Mutating an antibody Fv against a bacterial nucleotidyltransferase substrate binding protein like protein

Target, a bacterial nucleotidyltransferase substrate binding protein like protein: MPERDEANLLALLDAARRIRRYVSEVSSADEFGSNELVFDATLMNLVVVGEMVSRLTPELRTQHPEIDWQRVKDMRNLIAHDYLGIDAEEVWQICQSDVPLLEAQLEAILRQVQAHKQ

Starting Fv, numbered sequentially along each chain: VH: QVQLPESGPRLVKPSETLSLTCSVSGESINSDSYAWTWIRQHPGKGLEWIGNIHNKERTNYSPSLKTRLTISIDTSKNQFYLRLNSATAADTAVYYCARIVVYNYGYSVIFLGMDVWGQGTTVTVSS VL: DIVMTQSPLSLPVTPGEPASISCRSSQSSQGFLDSIPSDWYLQKPGQSPQLLIYLTAFRESGVPDRFSGSGSGTYFTLKISRVEAEDVGVYYCMQAYNNLFTFGQGTKVEIK

Co-folded model of the target and the binder:
């Protein structure tokens, strides 16, 4: 249903925007890793992003193969399964490059979904 | 409707400075949502990116031109500029200005395409 | 330092038939999750370039739906489902990486 995809895209964008807000409180990977509240809040929202991707319809995901949906889901699995091995530098890099690109892609998809409802 | 006419001398002597102006009409050049870009096209060749400017102070230059290149902006005139020092015949080209759509993620930016282009201006570097 | 390699460099077409242009990037990944996106531009004879596709797959406003972009990793494709006479010109792919921009060499599409 287009309405369900729109709602799930909005939730995904909210999680990505929260990550952006939290990460803006620090200026380096070392500062990020030493700030427990920022680090943990960021991890939680990365899990949300990875989980919520699976709630998008298969049709929407098939229309956008330029996004590696499996790697977005794997990000959640990395955090959930390799908890003791989580490296703050790796998460920092994901937040600095991967999340901004994903946010831009999801926003472009959302605009297409909203335009087609008209 | 946004337009980006280029202007400047059509003929430049070797060793002199190639100077071009892009005048932006239909919107303010002072924006976080756009970067302002120069591209050139040598005779019979493809497109070559020169450099851009975002937020008055963030400049990015092609490594091959970086030592000779200055891009600047004047928000009061709604214009941005190209200066290429020590011109040679190899700088003969059609020069375009263009607008880049930017998604500004703070200290990181995502570029969303060069959506508006000028008409281009031919500059010849010869004696 | 990205190199964008287009294929073919020349593409004669018959109106009404499909056409496909490929672009290969020398750089595969920007980070953990994703590839570097690609744009496509068309320069019609005597005109300035125009944006067709951004972020690999999204048509710019006003671009006909016969144009589509796809790709991931290092391989990107522009397809024209049914070529029209107005589609002639030189097509360029482009990537931005580390705030540097690189165009492919261009593919000249012409009516045969």
């Amino acid at each position: 249903m287009p309405e369900r995809d729109e709602a799930n895209l909005l939730a995904l964008l909210d999680a990505a925007r929260r990550i952006r807000r939290y990460v803006s409180e620090v200026s380096s990977a070392d500062e990020f890793g030493s700030n427990e509240l920022v680090f943990d809040a960021t991890l939680m929202n990365l899990v949300v992003v990875g989980e919520m991707v699976s709630r998008l319809t298969p049709e929407l995901r098939t229309q956008h193969p330029e996004i590696d949906w499996q790697r977005v889901k794997d990000m959640r699995n990395l955090i959930a399964h390799d908890y003791l091995g989580i490296d703050a530098e790796e998460v920092w890099q994901i937040c600095q490059s991967d999340v901004p690109l994903l946010e831009a892609q999801l926003e472009a998809i959302l605009r297409q979904v909203q335009a087609h409802k008209q | 409707q946004v337009q980006l006419p280029e202007s400047g001398p059509r003929l430049v002597k070797p060793s002199e400075t190639l100077s071009l102006t892009c005048s932006v009409s239909g919107e303010s050049i002072n924006s976080d949502s756009y970067a302002w870009t120069w591209i050139r096209q040598h005779p019979g060749k493809g497109l070559e990116w020169i450099g851009n400017i975002h937020n008055k102070e963030r400049t990015n230059y092609s490594p091959s031109l970086k030592t000779r290149l200055t891009i600047s902006i004047d928000t009061s005139k709604n214009q941005f500029y190209l200066r290429l020092n020590s011109a040679t015949a190899a700088d003969t080209a059609v020069y375009y200005c263009a607008r880049i759509v930017v998604y500004n993620y703070g200290y990181s930016v995502i570029f969303l395409g060069m959506d508006v282009w000028g008409q281009g201006t031919t500059v010849t570097v010869s004696s | 330092d990205i190199v964008m390699t287009q294929s073919p460099l020349s593409l004669p077409v018959t109106p009404g038939e499909p056409a496909s242009i490929s672009c290969r990037s020398s750089q595969s990944s920007q980070g953990f999750l994703d590839s570097i996106p690609s744009d496509w531009y068309l320069q019609k004879p005597g005109q300035s370039p125009q944006l067709l596709i951004y972020l690999t797959a999204f048509r710019e406003s006003g671009v006909p739906d016969r144009f589509s972009g796809s790709g991931s990793g290092t391989y990107f494709t522009l397809k024209i489902s049914r070529v029209e006479a107005e589609d002639v010109g030189v097509y360029y792919c482009m990537q931005a990486y580390n705030n540097l921009f690189t165009f492919g060499q261009g593919t000249k599409v012409e009516i045969k």

All structures and effects on binding here were computed predictions, not measurements.

1. The first trial made heavy-chain Y103K in CDR-H3, where the tyrosine had hydrogen-bonded to target E103 and rested against E103 and A104. Predicted affinity rose, and the variant became the parent sequence. The lysine formed a salt bridge with target E107, suggesting that a positive charge suited this acidic stretch of helix.

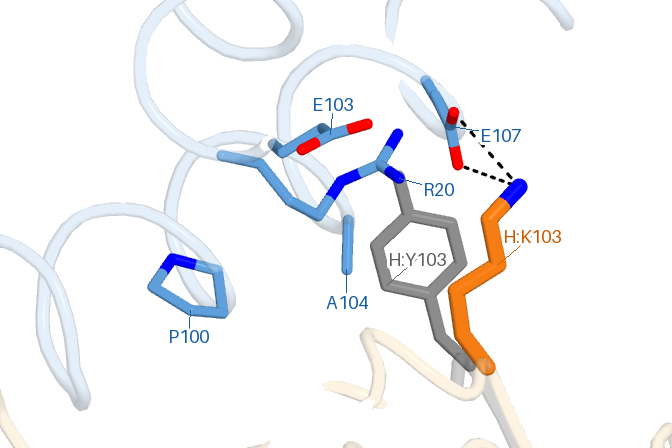
Heavy-chain Y103K, with the old side chain gray, the new one orange and target residues, including E103 and E107, blue. Each close-up shows one of several predicted models, with close polar atoms joined by dashes; the discussion ignores those that don't recur across predictions.

2. This trial combined heavy-chain Y105K + light-chain L33K. Y105 had touched target R20, P100 and E103, while L33, in CDR-L1, had lain against target R71, V72, M75 and D98. The variant scored far below the parent sequence and was dropped. No reliable pose emerged. Either lysine might have been repelled by a target arginine, but their effects could not be separated.

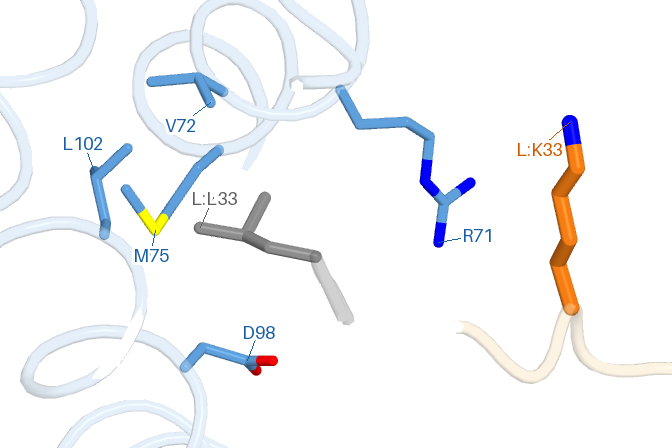
Light-chain L33K overlaid on the earlier pose, near target R71, V72, M75 and D98.

3. Heavy-chain S108F + light-chain L33A replaced a serine that had hydrogen-bonded to the backbone of target Q96 and shortened the leucine beside target V72 and M75. Predicted affinity was about unchanged, so the parent sequence stayed. The pose shifted, with F108 meeting target S97 and P100 and A33 only grazing the target. New packing may have offset what was lost.

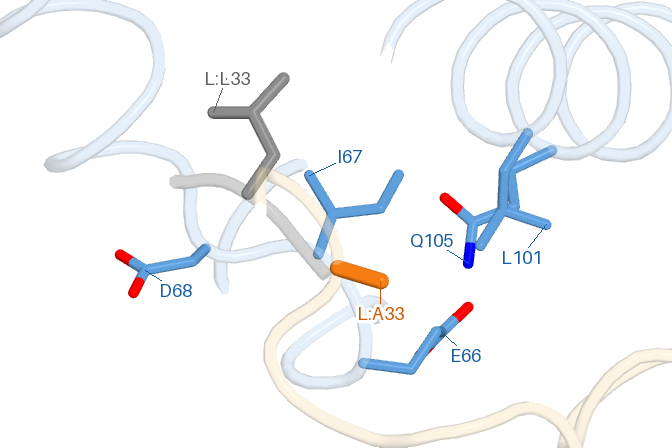
Light-chain L33A near target E66, D68 and L101, with the old binder overlaid on the new pose.

4. Light-chain L33F+D34N changed the same leucine and an aspartate that had sat close to target D98. The pair scored above the parent sequence and was carried forward. F33 kept the leucine's contacts, reached target I94 and made a backbone hydrogen bond with D68. N34 lay against target L101 and hydrogen-bonded to Q105. Fuller hydrophobic packing and relief of charge repulsion were both plausible causes, though neither was isolated.

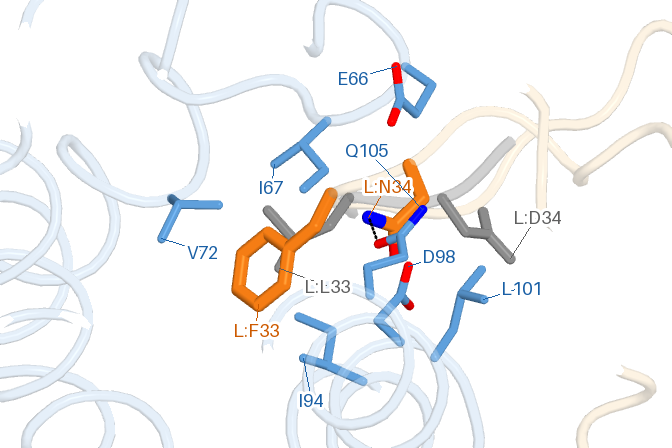
Light-chain L33F+D34N with target V72, I94, D98, L101 and Q105.

5. Next came light-chain F33G+S35T. F33 had covered target V72, M75 and I94, and S35 had shared a backbone hydrogen bond with target E66. Predicted affinity fell, and the pair was discarded. T35 added contacts with E66, but G33 hardly reached the target, and light-chain N34 lost its bond to target Q105. Losing the ring probably outweighed anything the threonine offered.

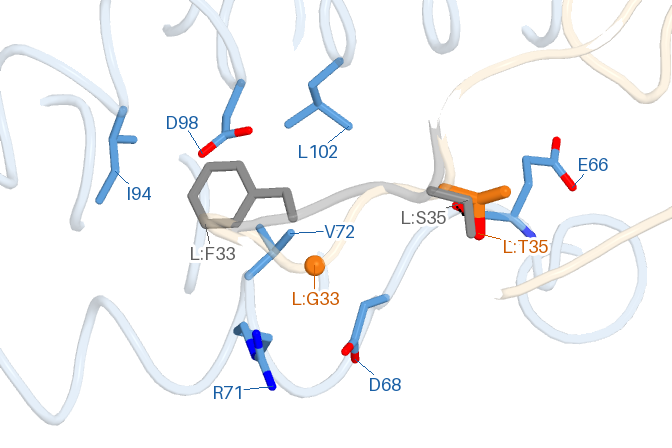
Light-chain F33G+S35T with target E66, D68, V72 and I94.

6. Light-chain L55E altered a CDR-L2 leucine that had rested on target A104 and Q105. Predicted affinity fell sharply, leaving the parent sequence in place. The complex could not be modelled with confidence. A likely reason was the cost of burying a carboxylate against a largely nonpolar patch of helix.

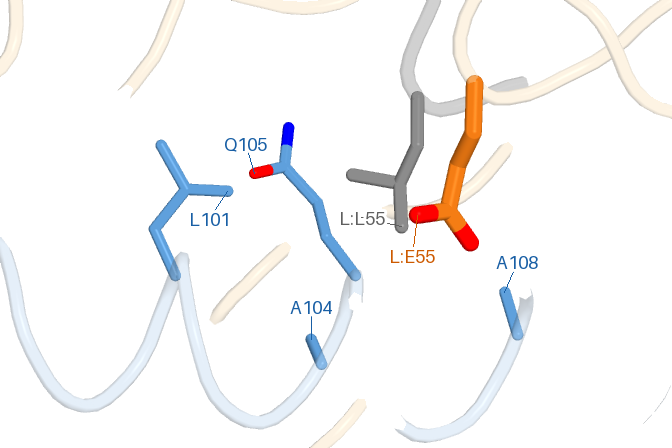
Light-chain L55E with target L101, A104, Q105 and A108.

7. Heavy-chain Y105D + light-chain L55E replaced both the tyrosine beside target R20, P100 and E103 and the leucine on target A104 and Q105. The variant scored far below the parent sequence and was set aside. Again there was no dependable pose. L55E had caused a large fall alone, so this trial said little about Y105D.

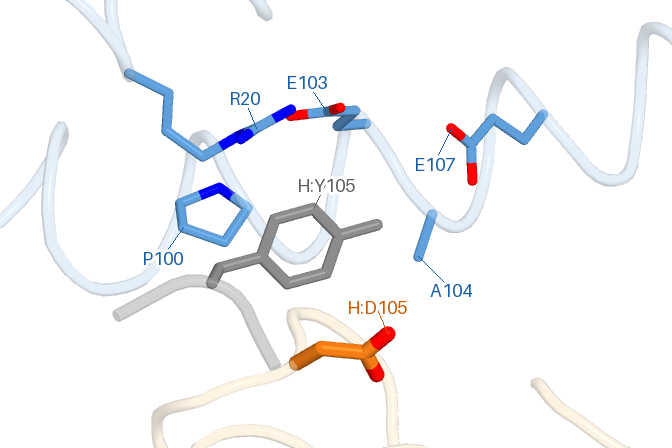
Heavy-chain Y105D overlaid on the earlier pose, near target R20, P100 and E103.

8. Heavy-chain Y105R+L112D changed that tyrosine again, along with a leucine that had only brushed target A104. Predicted affinity fell, and neither mutation was kept. R105 formed salt bridges with target E103 and E107 but lay near R20, while heavy-chain K103 came close to target R111. D112 made no lasting contact. Repulsion between like charges or loss of the leucine may have outweighed the salt bridges.

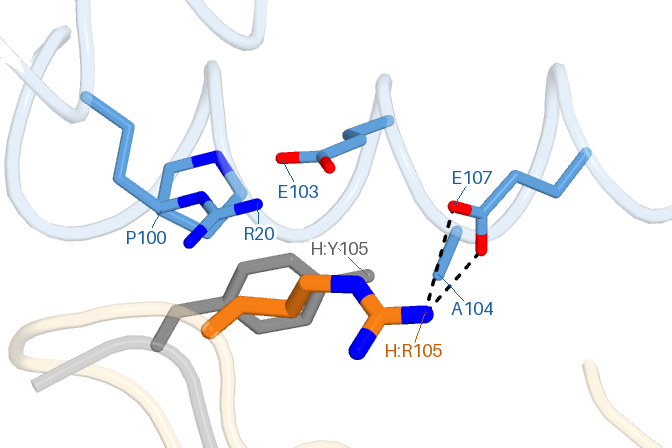
Heavy-chain Y105R with target R20, E103 and E107.

9. Heavy-chain I110W enlarged a residue that had sat against target P100 and L101. It scored below the parent sequence and was rejected. The tryptophan kept those contacts and added target S97, but heavy-chain S108 lost its contact with target P100. The bulky ring may have disturbed the fit of the loop.

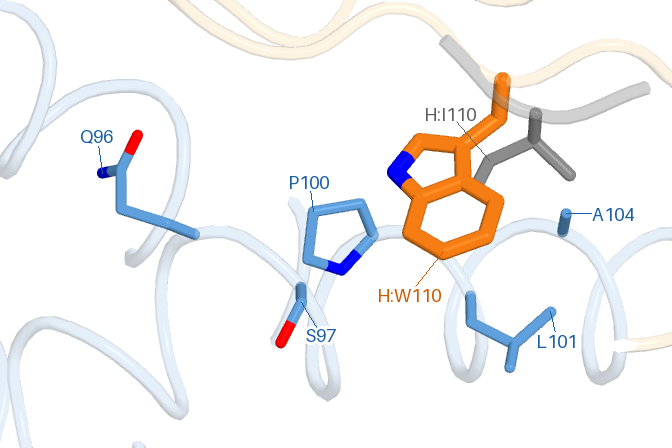
Heavy-chain I110W with target S97, P100 and L101.

10. Heavy-chain Y105D + light-chain Y54F replaced the tyrosine spanning target R20, P100 and E103 and a framework tyrosine that had skimmed target A108 and R111. Predicted affinity held about level, and the parent sequence was retained. D105 formed a salt bridge with target R20 but sat near E103, so attraction and repulsion may have cancelled. F54 had no consistent target contact.

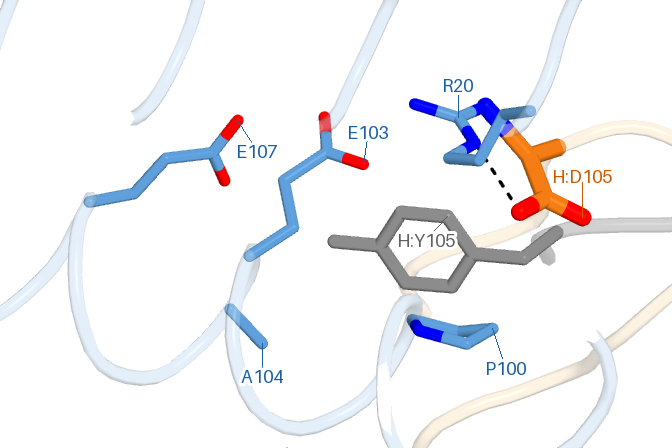
Heavy-chain Y105D with target R20, P100 and E103.

11. Heavy-chain Y105N + light-chain L55I changed the same heavy-chain tyrosine and the leucine on target A104 and Q105. The pair scored about even with the parent sequence and was not adopted. N105 touched target R20 and P100 and hydrogen-bonded to the Q96 backbone. I55 met target L101, A104 and Q105, probably preserving the leucine's hydrophobic role.

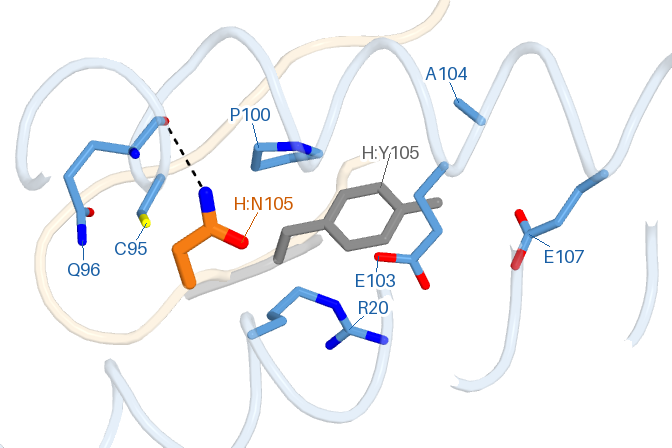
Heavy-chain Y105N with target R20, Q96 and P100.

12. Light-chain F33L+L55Y restored leucine where phenylalanine had contacted target V72, M75 and I94, and put tyrosine in place of the leucine on target A104 and Q105. Predicted affinity fell steeply, and the parent sequence stood. No trustworthy pose was available to explain why. Since L33 had been accommodated in earlier designs, crowding by Y55 was the likelier, though unproven, cause.

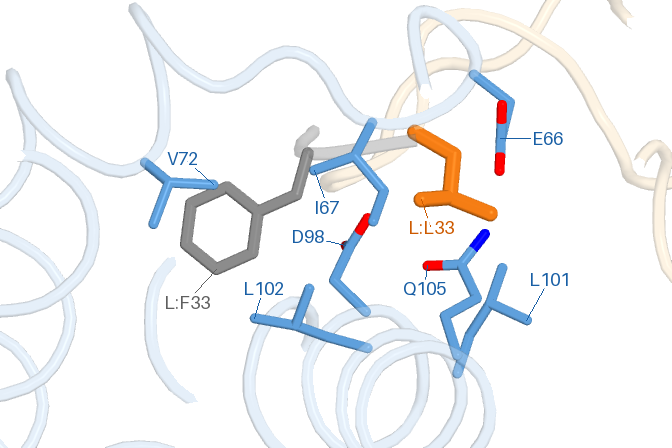
Light-chain F33L overlaid on the earlier pose, near target V72, D98 and L102.

13. Heavy-chain Y105S, alone, removed the ring that had lain across target R20, P100 and E103. Predicted affinity barely moved, and the tyrosine was kept. The serine touched only target P100, while heavy-chain K103 gained a salt bridge with target E103 and approached R20. The ring appeared dispensable, perhaps because its neighbours could adjust.

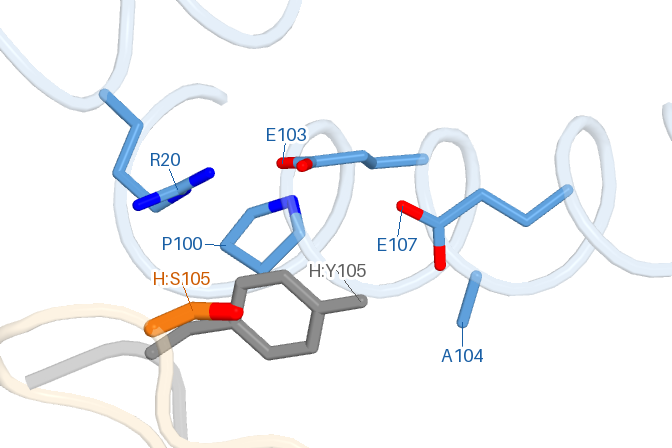
Heavy-chain Y105S with target R20, P100 and E103.

14. Heavy-chain Y107R + light-chain G31F replaced a tyrosine that had leaned on target Q96 and a glycine in faint contact with target R71 and D98. Predicted affinity rose, and both mutations entered the parent sequence. R107 hydrogen-bonded to the backbone of target V23 and V26, F31 covered target S97, D98 and L101, and light-chain N34 gained a hydrogen bond to target D98. Arginine's reach toward carbonyls at a helix end, the added aromatic packing, or both could have been responsible.

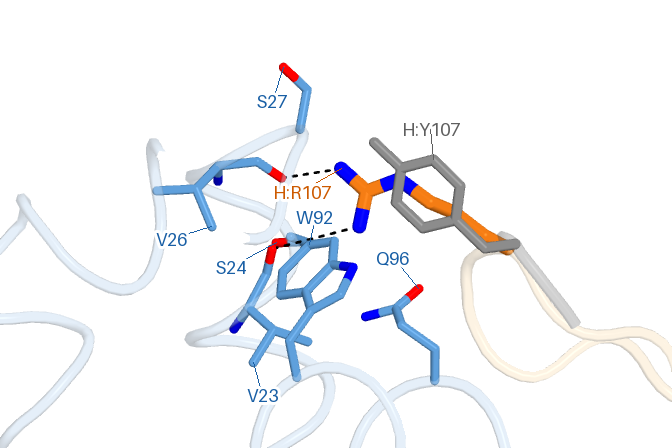
Heavy-chain Y107R with target V23, V26 and Q96.

The best design carried heavy-chain Y103K+Y107R and light-chain G31F+L33F+D34N. It scored far above the starting Fv, and its interface was predicted with confidence.

Final sequence: VH: QVQLPESGPRLVKPSETLSLTCSVSGESINSDSYAWTWIRQHPGKGLEWIGNIHNKERTNYSPSLKTRLTISIDTSKNQFYLRLNSATAADTAVYYCARIVVKNYGRSVIFLGMDVWGQGTTVTVSS VL: DIVMTQSPLSLPVTPGEPASISCRSSQSSQFFFNSIPSDWYLQKPGQSPQLLIYLTAFRESGVPDRFSGSGSGTYFTLKISRVEAEDVGVYYCMQAYNNLFTFGQGTKVEIK

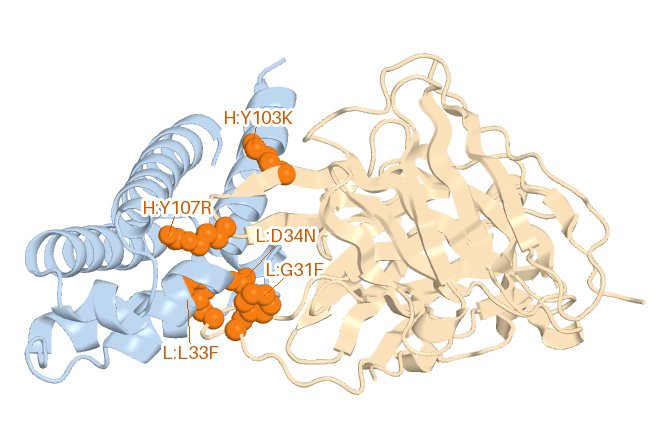
The whole final complex, with the target pale blue, the binder pale orange and side chains that differ from the start as orange spheres.

On the light chain, the predictions favored phenylalanines at 31 and 33 against the target surface around V72, M75, D98 and L101, with a neutral hydrogen-bonding residue at 34, although each arrived as part of a pair. Backbone hydrogen bonds from light-chain 32 to 35 held this loop to target E66, D68, R71 and D98, and light-chain F58, never varied, lay against target A108 and I109. Light-chain 55 suited an aliphatic residue such as leucine or isoleucine.

On the heavy chain, the predictions favored lysine at 103 facing target E107, isoleucine over tryptophan at 110 and, alongside light-chain F31, arginine at 107. Heavy-chain 105 tolerated small polar residues. The clearest things to avoid were an acidic residue at light-chain 55 and extra bulk at heavy-chain 110. Paired mutations also argued, less firmly, against tyrosine at light-chain 55, glycine or lysine at light-chain 33, and a positive charge at heavy-chain 105.